The target is RNA polymerase subunit sigma-24 from the Parcubacteria group, shown here as a sequence that may be only one domain of the protein: MSEQNEQPKDEEVLKMALEEPSYFSVLIDRYQGPFLKTSFGIVRSRQEAEDVVQETFTKIYLNGARFKKQPDAQFKSWAYKILINTSFTHYQKLKRTRGKTEYLDSLLYNGEDPVAESSDFATVHDAKEQIAETIAKMPEHLGRLLKLYYLEDMSYQSIAEAEEISMSTLKMRLFRAKKLFRKLSDE
The starting binder is a minibinder of 87 residues: DILEELKEGVEELLEKYKEKGGKKPVEFAEELIEEVDEQEDDSEESILALFIFMLDNLGDFIDEGDNEFVEDLRDIFIDFYIKVIFQ

Predicted complex (target, then binder):
């Protein structure tokens, strides 16, 4: 027979924390890790994700009385809405200071680049042949984008203009193409 | 299907802005529906990339003062992203 744990629900902990702030540490212990993971996925900056999480807990604490007035509300859903909204606001500020589409660039550069950079012409040629073989297995619309970028050495700007799509749309479709390429390749 | 629910939410937003006469919101909502239809899976990574695509394009609407459209669209995406996290 399993023993009943002394783990109060989040809603109960929040009520206690509104009267005695030291109880708020229980919510921080429960959510700091998951919150950091989620916010980092959005802002892609460790320092910014830590700032987002701190701001989120501050908002939860300051707005806890309003949440208490909603008898069927789930604390977790409410808290994550605050986290994600705060993350989006921070992302928009980062985008204004760093330039557009930085997150999609991070996926394209830090993720699975099918071709390593090389100054050696023979190495670059061999890599292009390997890419062409894998592209031949892909649906035409996805393979075409990889072909334009890696085999024909076109810039993102030139590809977006030639395909008559926005830079953001191009980067999203390249993300999908690279994901499929990795699935089809022997990595 | 979480992607179908997202599509339906964006379609409702599209109808709202067709009635209000918002040309740019309508065009972007139509593009979003197309990008949702082209999703190959509903993994957390793929849905997050779609959210960031939306965020990248929302900046233009913020700069132009289309705050109602921005808030409407953010609400739709936040609600569906939470469903992904909790499933």
């Amino acid at each position: 027979m399993s023993e009943q744990n002394e783990q109060p629900k989040d809603e109960e902990v929040l009520k206690m924390a509104l009267e005695e702030p030291s109880y708020f540490s229980v919510l921080i212990d429960r959510y700091q890790g998951p919150f950091l993971k989620t916010s980092f996925g959005i802002v892609r900056s460790r320092q910014e994700a830590e700032d987002v999480v701190q701001e989120t807990f501050t908002k939860i604490y300051l707005n806890g009385a309003r949440f208490k007035k909603q008898p069927d509300a789930q604390f977790k859903s409410w808290a994550y809405k605050i986290l994600i909204n705060t993350s989006f606001t921070h992302y928009q500020k980062l985008k204004r200071t760093r330039g557009k589409t930085e997150y999609l660039d991070s996926l394209l550069y830090n993720g699975e680049d099918p071709v390593a950079e090389s100054s050696d012409f023979a190495t670059v040629h061999d890599a292009k042949e390997q890419i062409a073989e894998t592209i031949a297995k892909m649906p035409e619309h996805l393979g075409r984008l990889l072909k334009l970028y890696y085999l024909e050495d076109m810039s993102y700007q030139s590809i977006a203009e030639a395909e008559e799509i926005s830079m953001s749309t191009l980067k999203m479709r390249l993300f999908r193409a690279k994901k499929l390429f990795r699935k089809l390749s022997d990595e | 299907d979480i992607l179908e629910e997202l599509k339906e939410g964006v379609e409702e937003l599209l109808e709202k802005y067709k009635e209000k006469g918002g040309k740019k919101p309508v065009e972007f909502a139509e593009e979003l529906i197309e990008e949702v239809d082209e999703q190959e899976d509903d993994s957390e990574e793929s849905i997050l990339a779609l959210f960031i695509f939306m965020l990248d394009n929302l900046g233009d609407f913020i700069d132009e003062g289309d705050n109602e459209f921005v808030e409407d669209l953010r609400d739709i995406f936040i609600d569906f992203y939470i469903k992904v996290i909790f499933q």

Sigma factors guide RNA polymerase to promoters. The site on this one is a helical surface with two neighbouring parts. One is rich in aromatic side chains, with Tyr80, Phe88, Tyr91 and Tyr103 beside Ile42, Ile84, Lys81 and Lys95. The other combines Met172 and Phe175 with a dense basic group: Arg173, Arg176, Lys179 and Arg182. The binder covers them with three helices. Helix 2 brings acidic residues to the basic group, helix 3 runs across both parts, and helix 4 lies along Tyr80, Ile84 and Phe88. All structures and outcomes here are computed, not measured, so binding in an experiment may differ from what is described.

Round 1 tests D41A/Y81Q, in a loop and on helix 4 of the binder. From what the model says, D41A/Y81Q likely diminishes binding, so the starting design remains the reference. In the reference, Asp41 forms a salt bridge with the target's Lys179, and Tyr81 rests against Ile84. Neither replacement is placed reliably by the model. Alanine has no charge to offer a lysine, which may contribute, but the two changes are not separated.

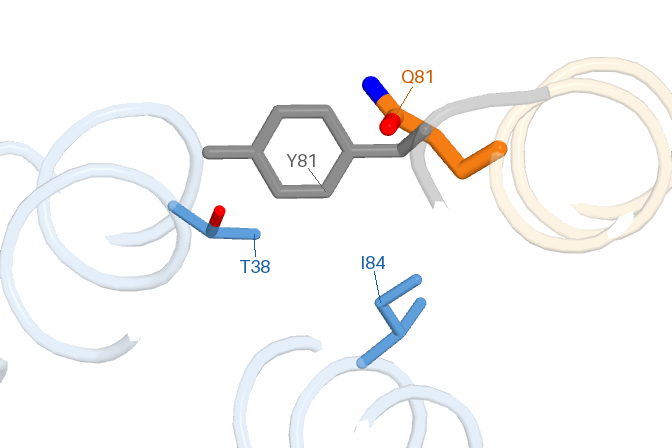
Close-up of Y81Q, with the old side chain in gray, the new one in orange, and the target's Thr38 and Ile84 in blue. Throughout, dashed lines are the polar contacts of just the one model drawn; the description keeps to bonds found in a majority of the models.

Round 2 tests E31R/I52L, on helices 2 and 3. In terms of predicted binding, E31R/I52L is neither a gain nor a loss relative to the reference, which stays. Glu31 hydrogen-bonds to the target's Thr169; Arg31 instead sits near Arg173, a like charge. Leu52 keeps Tyr103 but trades Ile42 and Tyr91 for Leu104 and Leu107. Nearby, Glu34 loses its salt bridge with Arg173. One apolar side chain replaces another at position 52, which may be why little changes there.

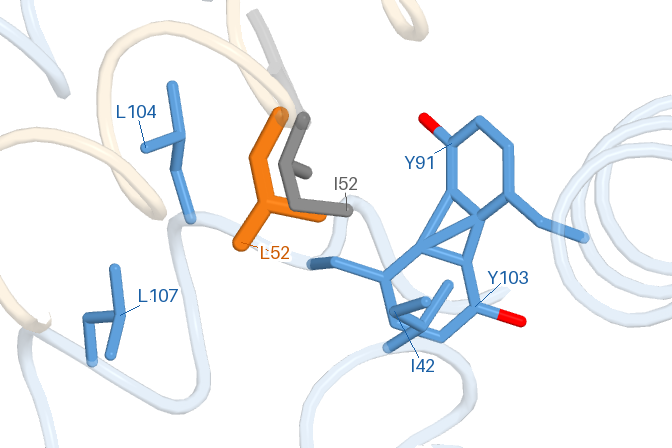
Close-up of I52L, with the target's Ile42, Tyr91, Tyr103, Leu104 and Leu107.

Round 3 tests E45V, on helix 3. Taken alone, the E45V variant may well bind the target as tightly as the reference, by the model's estimate, and it is not carried forward. Both side chains lie against the target's Phe175. Around them, Glu34 and Glu38 lose salt bridges with Arg173, while Ile52 gains contact with Leu104. Valine is apolar and suits an aromatic neighbour, which possibly offsets the lost acidic charge.

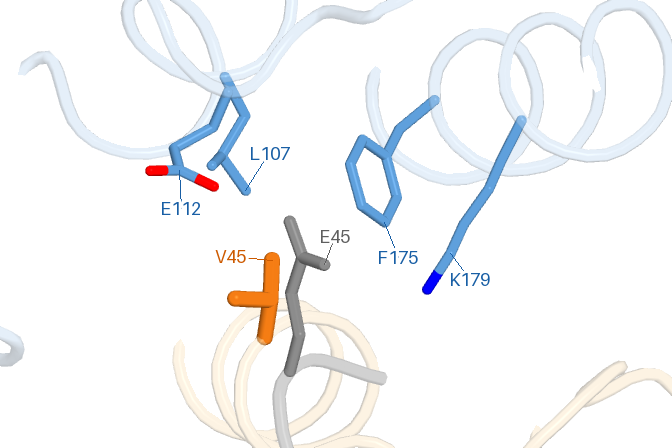
Close-up of E45V, with the target's Leu107, Glu112, Phe175 and Lys179.

Round 4 tests D56S/R74N, on helices 3 and 4. Annotation for D56S/R74N: predicted affinity-reducing; the reference stays. Asp56 forms a salt bridge with the target's Lys95 and a hydrogen bond with Tyr91, and its backbone also hydrogen-bonds to Lys95. Arg74 hydrogen-bonds to Asn85, through both that residue's side chain and its backbone. Neither new residue has a reliable placement. Serine cannot replace the charge that Asp56 offers Lys95, a plausible part of the loss, though this pair alone cannot assign it.

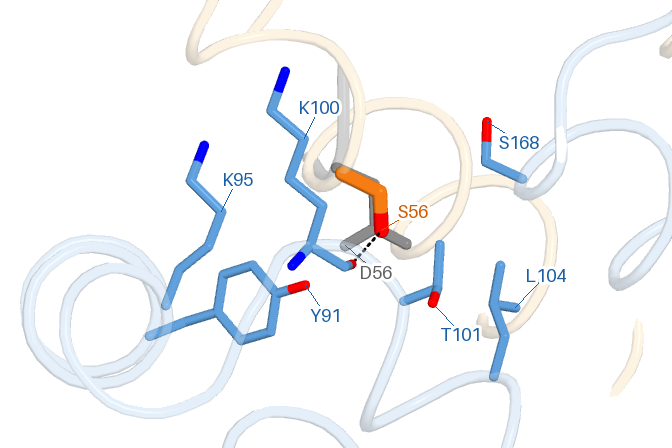
Close-up of D56S, with the target's Tyr91, Lys95, Lys100, Thr101, Leu104 and Ser168.

Round 5 tests A49E, on helix 3. From what the model says, A49E likely enhances binding, and it is carried into the reference. Ala49 touches the target's Met172 and Phe175. Glu49 leaves them, lies along Lys179 and forms a salt bridge with Arg182. The binder also shifts: Glu35 and Phe53 gain contact with Phe175, while Glu34 and Glu35 give up salt bridges with Arg173. An acidic side chain among basic ones is a likely reason for the gain, although the shift may share in it.

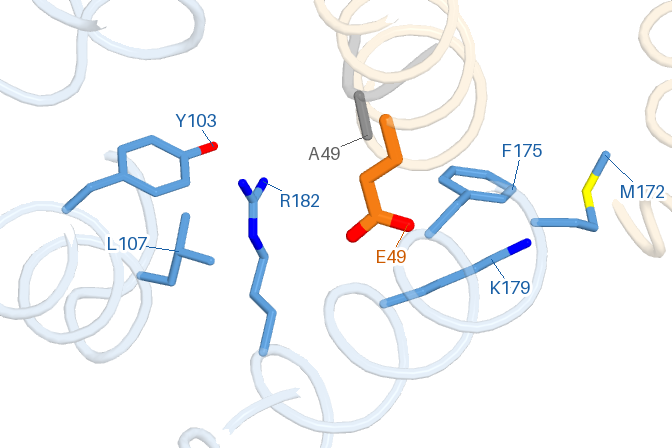
Close-up of A49E, with the target's Tyr103, Leu107, Met172, Phe175, Lys179 and Arg182.

Round 6 tests I85M, on helix 4. In terms of predicted binding, I85M is neither a gain nor a loss relative to the reference, which keeps Ile85. Both side chains contact the target's Tyr80, and no other contact is seen to change. Isoleucine and methionine are both apolar and of similar size, so an even result is unsurprising.

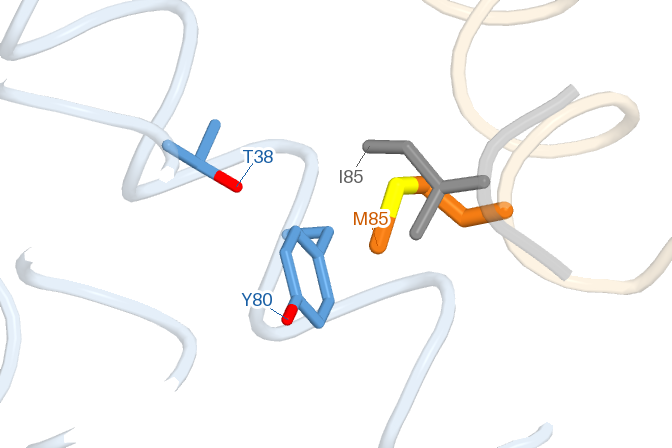
Close-up of I85M, with the target's Thr38 and Tyr80.

Round 7 tests I78V/I82V, both on helix 4. Taken together, the I78V/I82V variant may well bind the target more tightly than the reference, according to the prediction, and both valines are carried forward. Val78 keeps its neighbours Lys81, Ile84 and Phe88. Val82 keeps Tyr80 and Lys81 and adds Ser77. Arg74 now hydrogen-bonds to the backbone of Asn85 and to Thr89. The slimmer side chains may let the helix settle a little better, but the contacts do not prove it, nor do they divide the gain between the two.

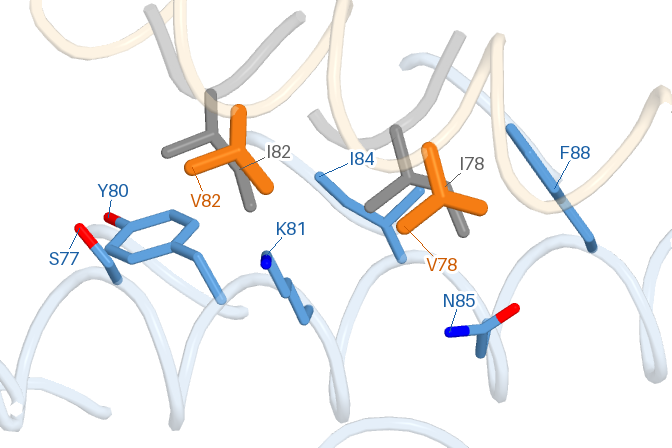
Close-up of I78V/I82V, with the target's Ser77, Tyr80, Lys81, Ile84, Asn85 and Phe88.

Round 8 tests S46E/L55Q, both on helix 3. Annotation for S46E/L55Q: predicted affinity-neutral; the reference stays. Ser46 only grazes the target's Lys179, whereas Glu46 forms salt bridges with Lys179 and Lys183. Gln55 still lies against Phe88 and Tyr91, but the backbone hydrogen bond from position 55 to Gln92 is gone. Arg74 also loses its bond to the backbone of Asn85. New charge pairing may be offset by placing a polar side chain against aromatic ones.

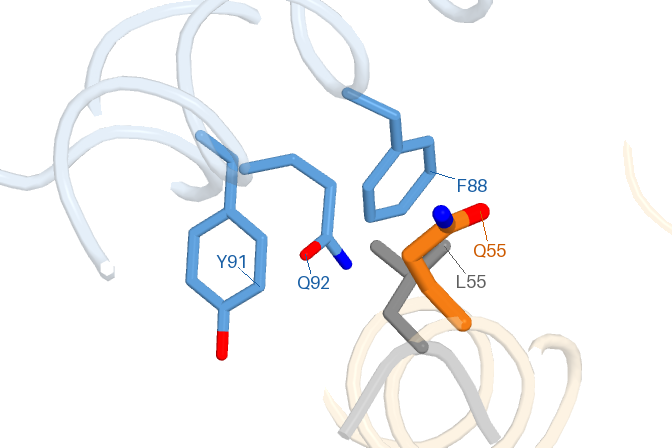
Close-up of L55Q, with the target's Phe88, Tyr91 and Gln92.

Round 9 tests E49W/F51M, both on helix 3. From what the model says, E49W/F51M likely enhances binding, and both changes enter the reference. Glu49 gives up its salt bridge with the target's Arg182 and its contact with Lys179; Trp49 lies against Leu108 and Phe175 instead. Met51 keeps the contact with Phe88 that Phe51 has, and the binder's Phe77 now reaches Phe88 too. Tryptophan's large aromatic surface suits Phe175 and is a plausible source of the gain, though F51M is not tested separately.

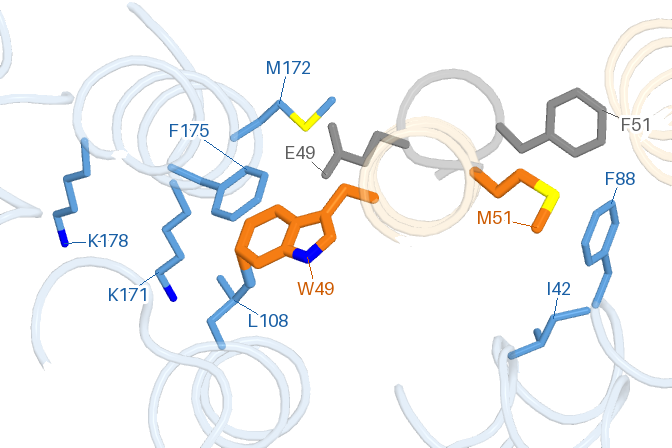
Close-up of E49W/F51M, with the target's Ile42, Phe88, Leu108, Lys171, Met172, Phe175 and Lys178.

Round 10 tests I62K/D79S, on helices 3 and 4. In terms of predicted binding, I62K/D79S is a large step backward from the reference, which stays. Ile62 lightly touches the target's Gln92 and Arg96; Lys62 ends up loosely near Arg44, in a different overall pose. Asp79 has a salt bridge with Lys81, and Ser79 has no lasting contact. Adding a positive charge and removing a negative one is a poor match for a basic surface, which may explain the loss, but the share of each change is unknown.

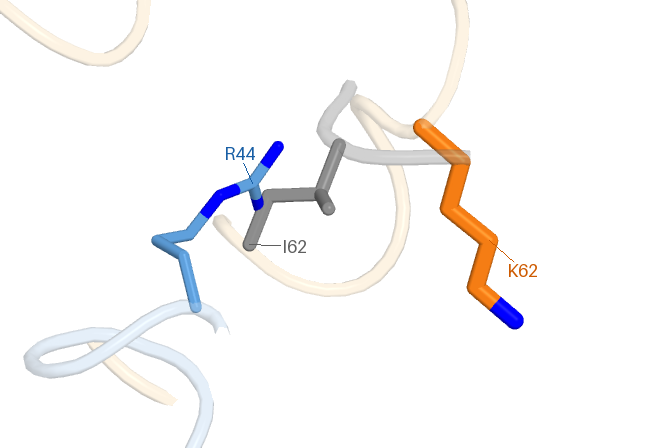
Close-up of I62K, with the old binder laid onto the new pose and the target's Arg44 drawn.

Round 11 tests E38M/L55F, on helices 2 and 3. Taken together, the E38M/L55F variant may well bind the target far less tightly than the reference, the model suggests, and neither change is kept. Glu38 sits loosely near the target's His141 and Arg176, and Met38 lies against Arg176. Phe55 holds Phe88 but loses Tyr91. Met54 and Phe77 also lose contact with Phe88. The bulkier ring at position 55 may disturb this packing, but the pair leaves the cause open.

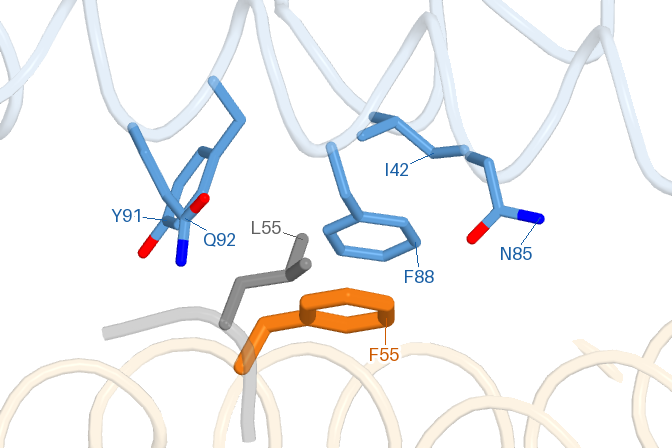
Close-up of L55F, with the target's Ile42, Asn85, Phe88, Tyr91 and Gln92.

Round 12 tests R74K/F77L, both on helix 4. Annotation for R74K/F77L: predicted strongly affinity-reducing; the reference stays. Arg74 hydrogen-bonds to the target's Asn85 and Thr89 and lies against Phe88, while Lys74 makes only slight contact with Asn85. Leu77 still meets Phe88, as Phe77 does, but Met51 and Met54 no longer do. Leucine lacks the aromatic ring of phenylalanine, so poorer packing around Phe88 is a possible reason, with the two changes again unseparated.

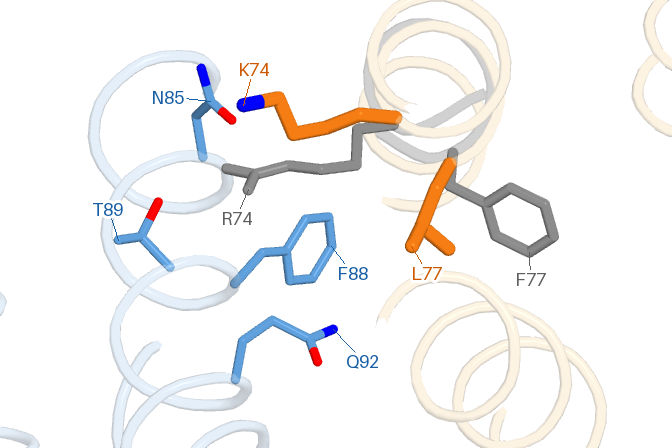
Close-up of R74K/F77L, with the target's Asn85, Phe88, Thr89 and Gln92.

Round 13 tests E31D/Q39M, on helix 2 and in the loop after it. From what the model says, E31D/Q39M likely enhances binding, and both changes are carried forward. The contacts do not show why. Glu31 hydrogen-bonds to the target's Thr169, whereas the shorter Asp31 only brushes Ser168. Gln39 is lightly in touch with Arg176, and Met39 has no stable partner on the target.

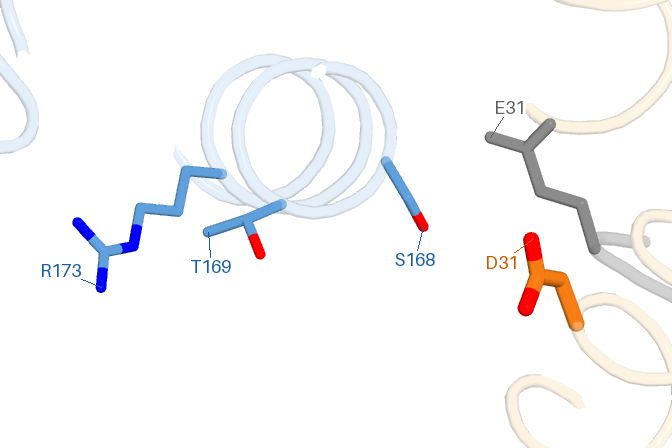
Close-up of E31D, with the target's Ser168, Thr169 and Arg173.

Round 14 tests R74N, on helix 4. In terms of predicted binding, R74N is neither a gain nor a loss relative to the reference, which keeps Arg74. The arginine's hydrogen bonds to the target's Asn85 and Thr89 disappear, and Asn74 is left with slight contact to Asn85 and Phe88. The contacts alone would suggest a loss, so the even result is unexplained. It does hint that D56S is the more harmful half of D56S/R74N, although that pair is tested in an earlier reference.

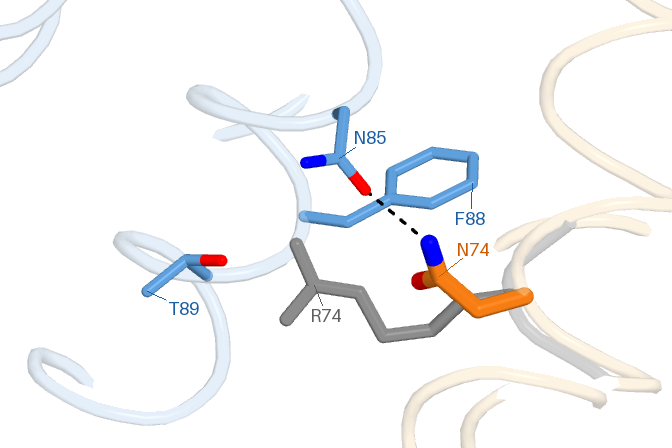
Close-up of R74N, with the target's Asn85, Phe88 and Thr89.

Round 15 tests L55V, on helix 3. Taken alone, the L55V variant may well bind the target less tightly than the reference, as modelled, and Leu55 stays. Val55 still touches the target's Phe88 and Tyr91, and now Gln92, but the backbone hydrogen bond to Gln92 is lost. So are those from the backbone of Asp56 to Lys95 and from Arg74 to the backbone of Asn85. Valine is smaller than leucine and probably fills this aromatic spot less well.

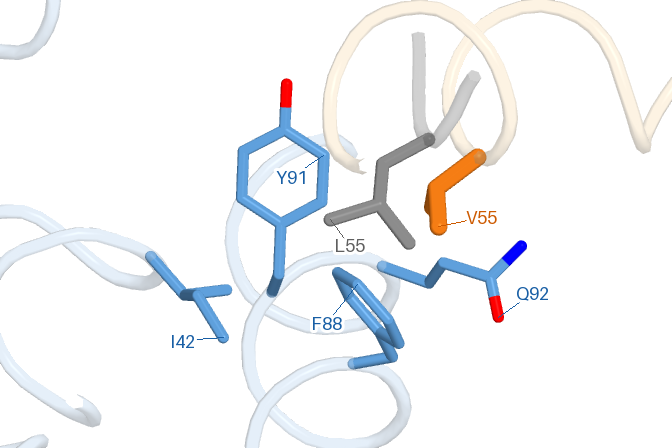
Close-up of L55V, with the target's Ile42, Phe88, Tyr91 and Gln92.

Round 16 tests F53P, on helix 3. Annotation for F53P: predicted affinity-reducing; the reference stays. Pro53 meets the same target residues as Phe53, Met172 and Phe175. Elsewhere, Glu45 loses its salt bridge with Arg182, Trp49 its contact with Arg182, and Met54 its contact with Phe88, while Phe28 gains Ser168 and Met172. Proline fits poorly within a helix, which probably accounts for the loss.

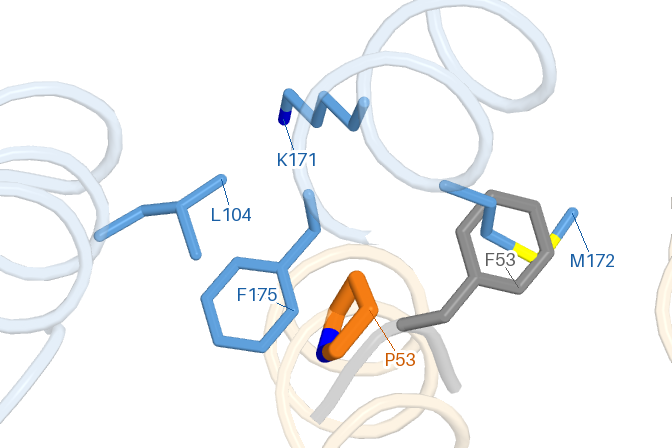
Close-up of F53P, with the old binder laid onto the new pose and the target's Leu104, Lys171, Met172 and Phe175 drawn.

The best design overall is the reference set in round 13, which differs from the start by E31D, Q39M, A49W, F51M, I78V and I82V and is predicted to bind far better: DILEELKEGVEELLEKYKEKGGKKPVEFAEDLIEEVDEMEDDSEESILWLMIFMLDNLGDFIDEGDNEFVEDLRDIFVDFYVKVIFQ

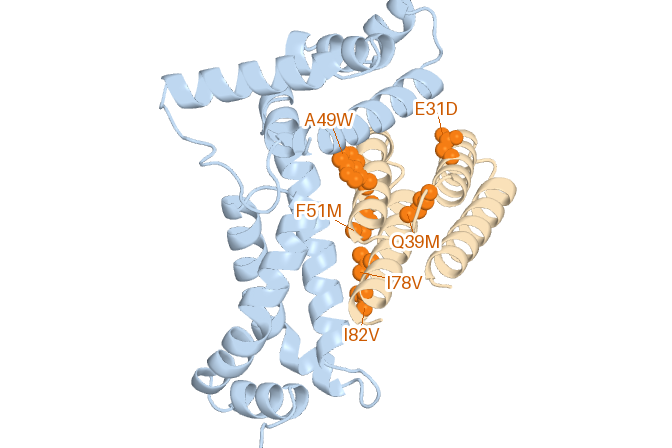
The whole final complex, with the target in pale blue, the binder in pale orange, and the side chains that differ from the start as orange spheres.

For this target, the predictions favor a binder that is apolar at the centre of helix 3 and acidic around it. Position 49 should reach Phe175 and the basic residues beside it: glutamate is predicted to improve on alanine, and tryptophan, arriving with F51M, to improve on glutamate. Position 55 favors leucine against Phe88 and Tyr91; valine is predicted to be worse, phenylalanine fares badly alongside E38M, and glutamine breaks even only alongside S46E. Position 53 supports an aromatic side chain over Met172 and Phe175, and proline should be avoided there.

Acidic residues suit the positions that face lysine and arginine. Asp56 pairs with Lys95, and Asp79 with Lys81; both look worth keeping, though each is tested only within a pair. Extra positive charge near Arg96 and Arg44 is best avoided, with the same caution.

On helix 4, valines at 78 and 82 are favored as a pair over isoleucines, and position 85 accepts either isoleucine or methionine against Tyr80. Phe77 is a sensible aromatic to keep near Phe88, although its loss is tested only together with R74K. Arg74 makes several hydrogen bonds, yet asparagine is predicted to do as well, a reminder that a contact seen in a model is not always one that binding depends on.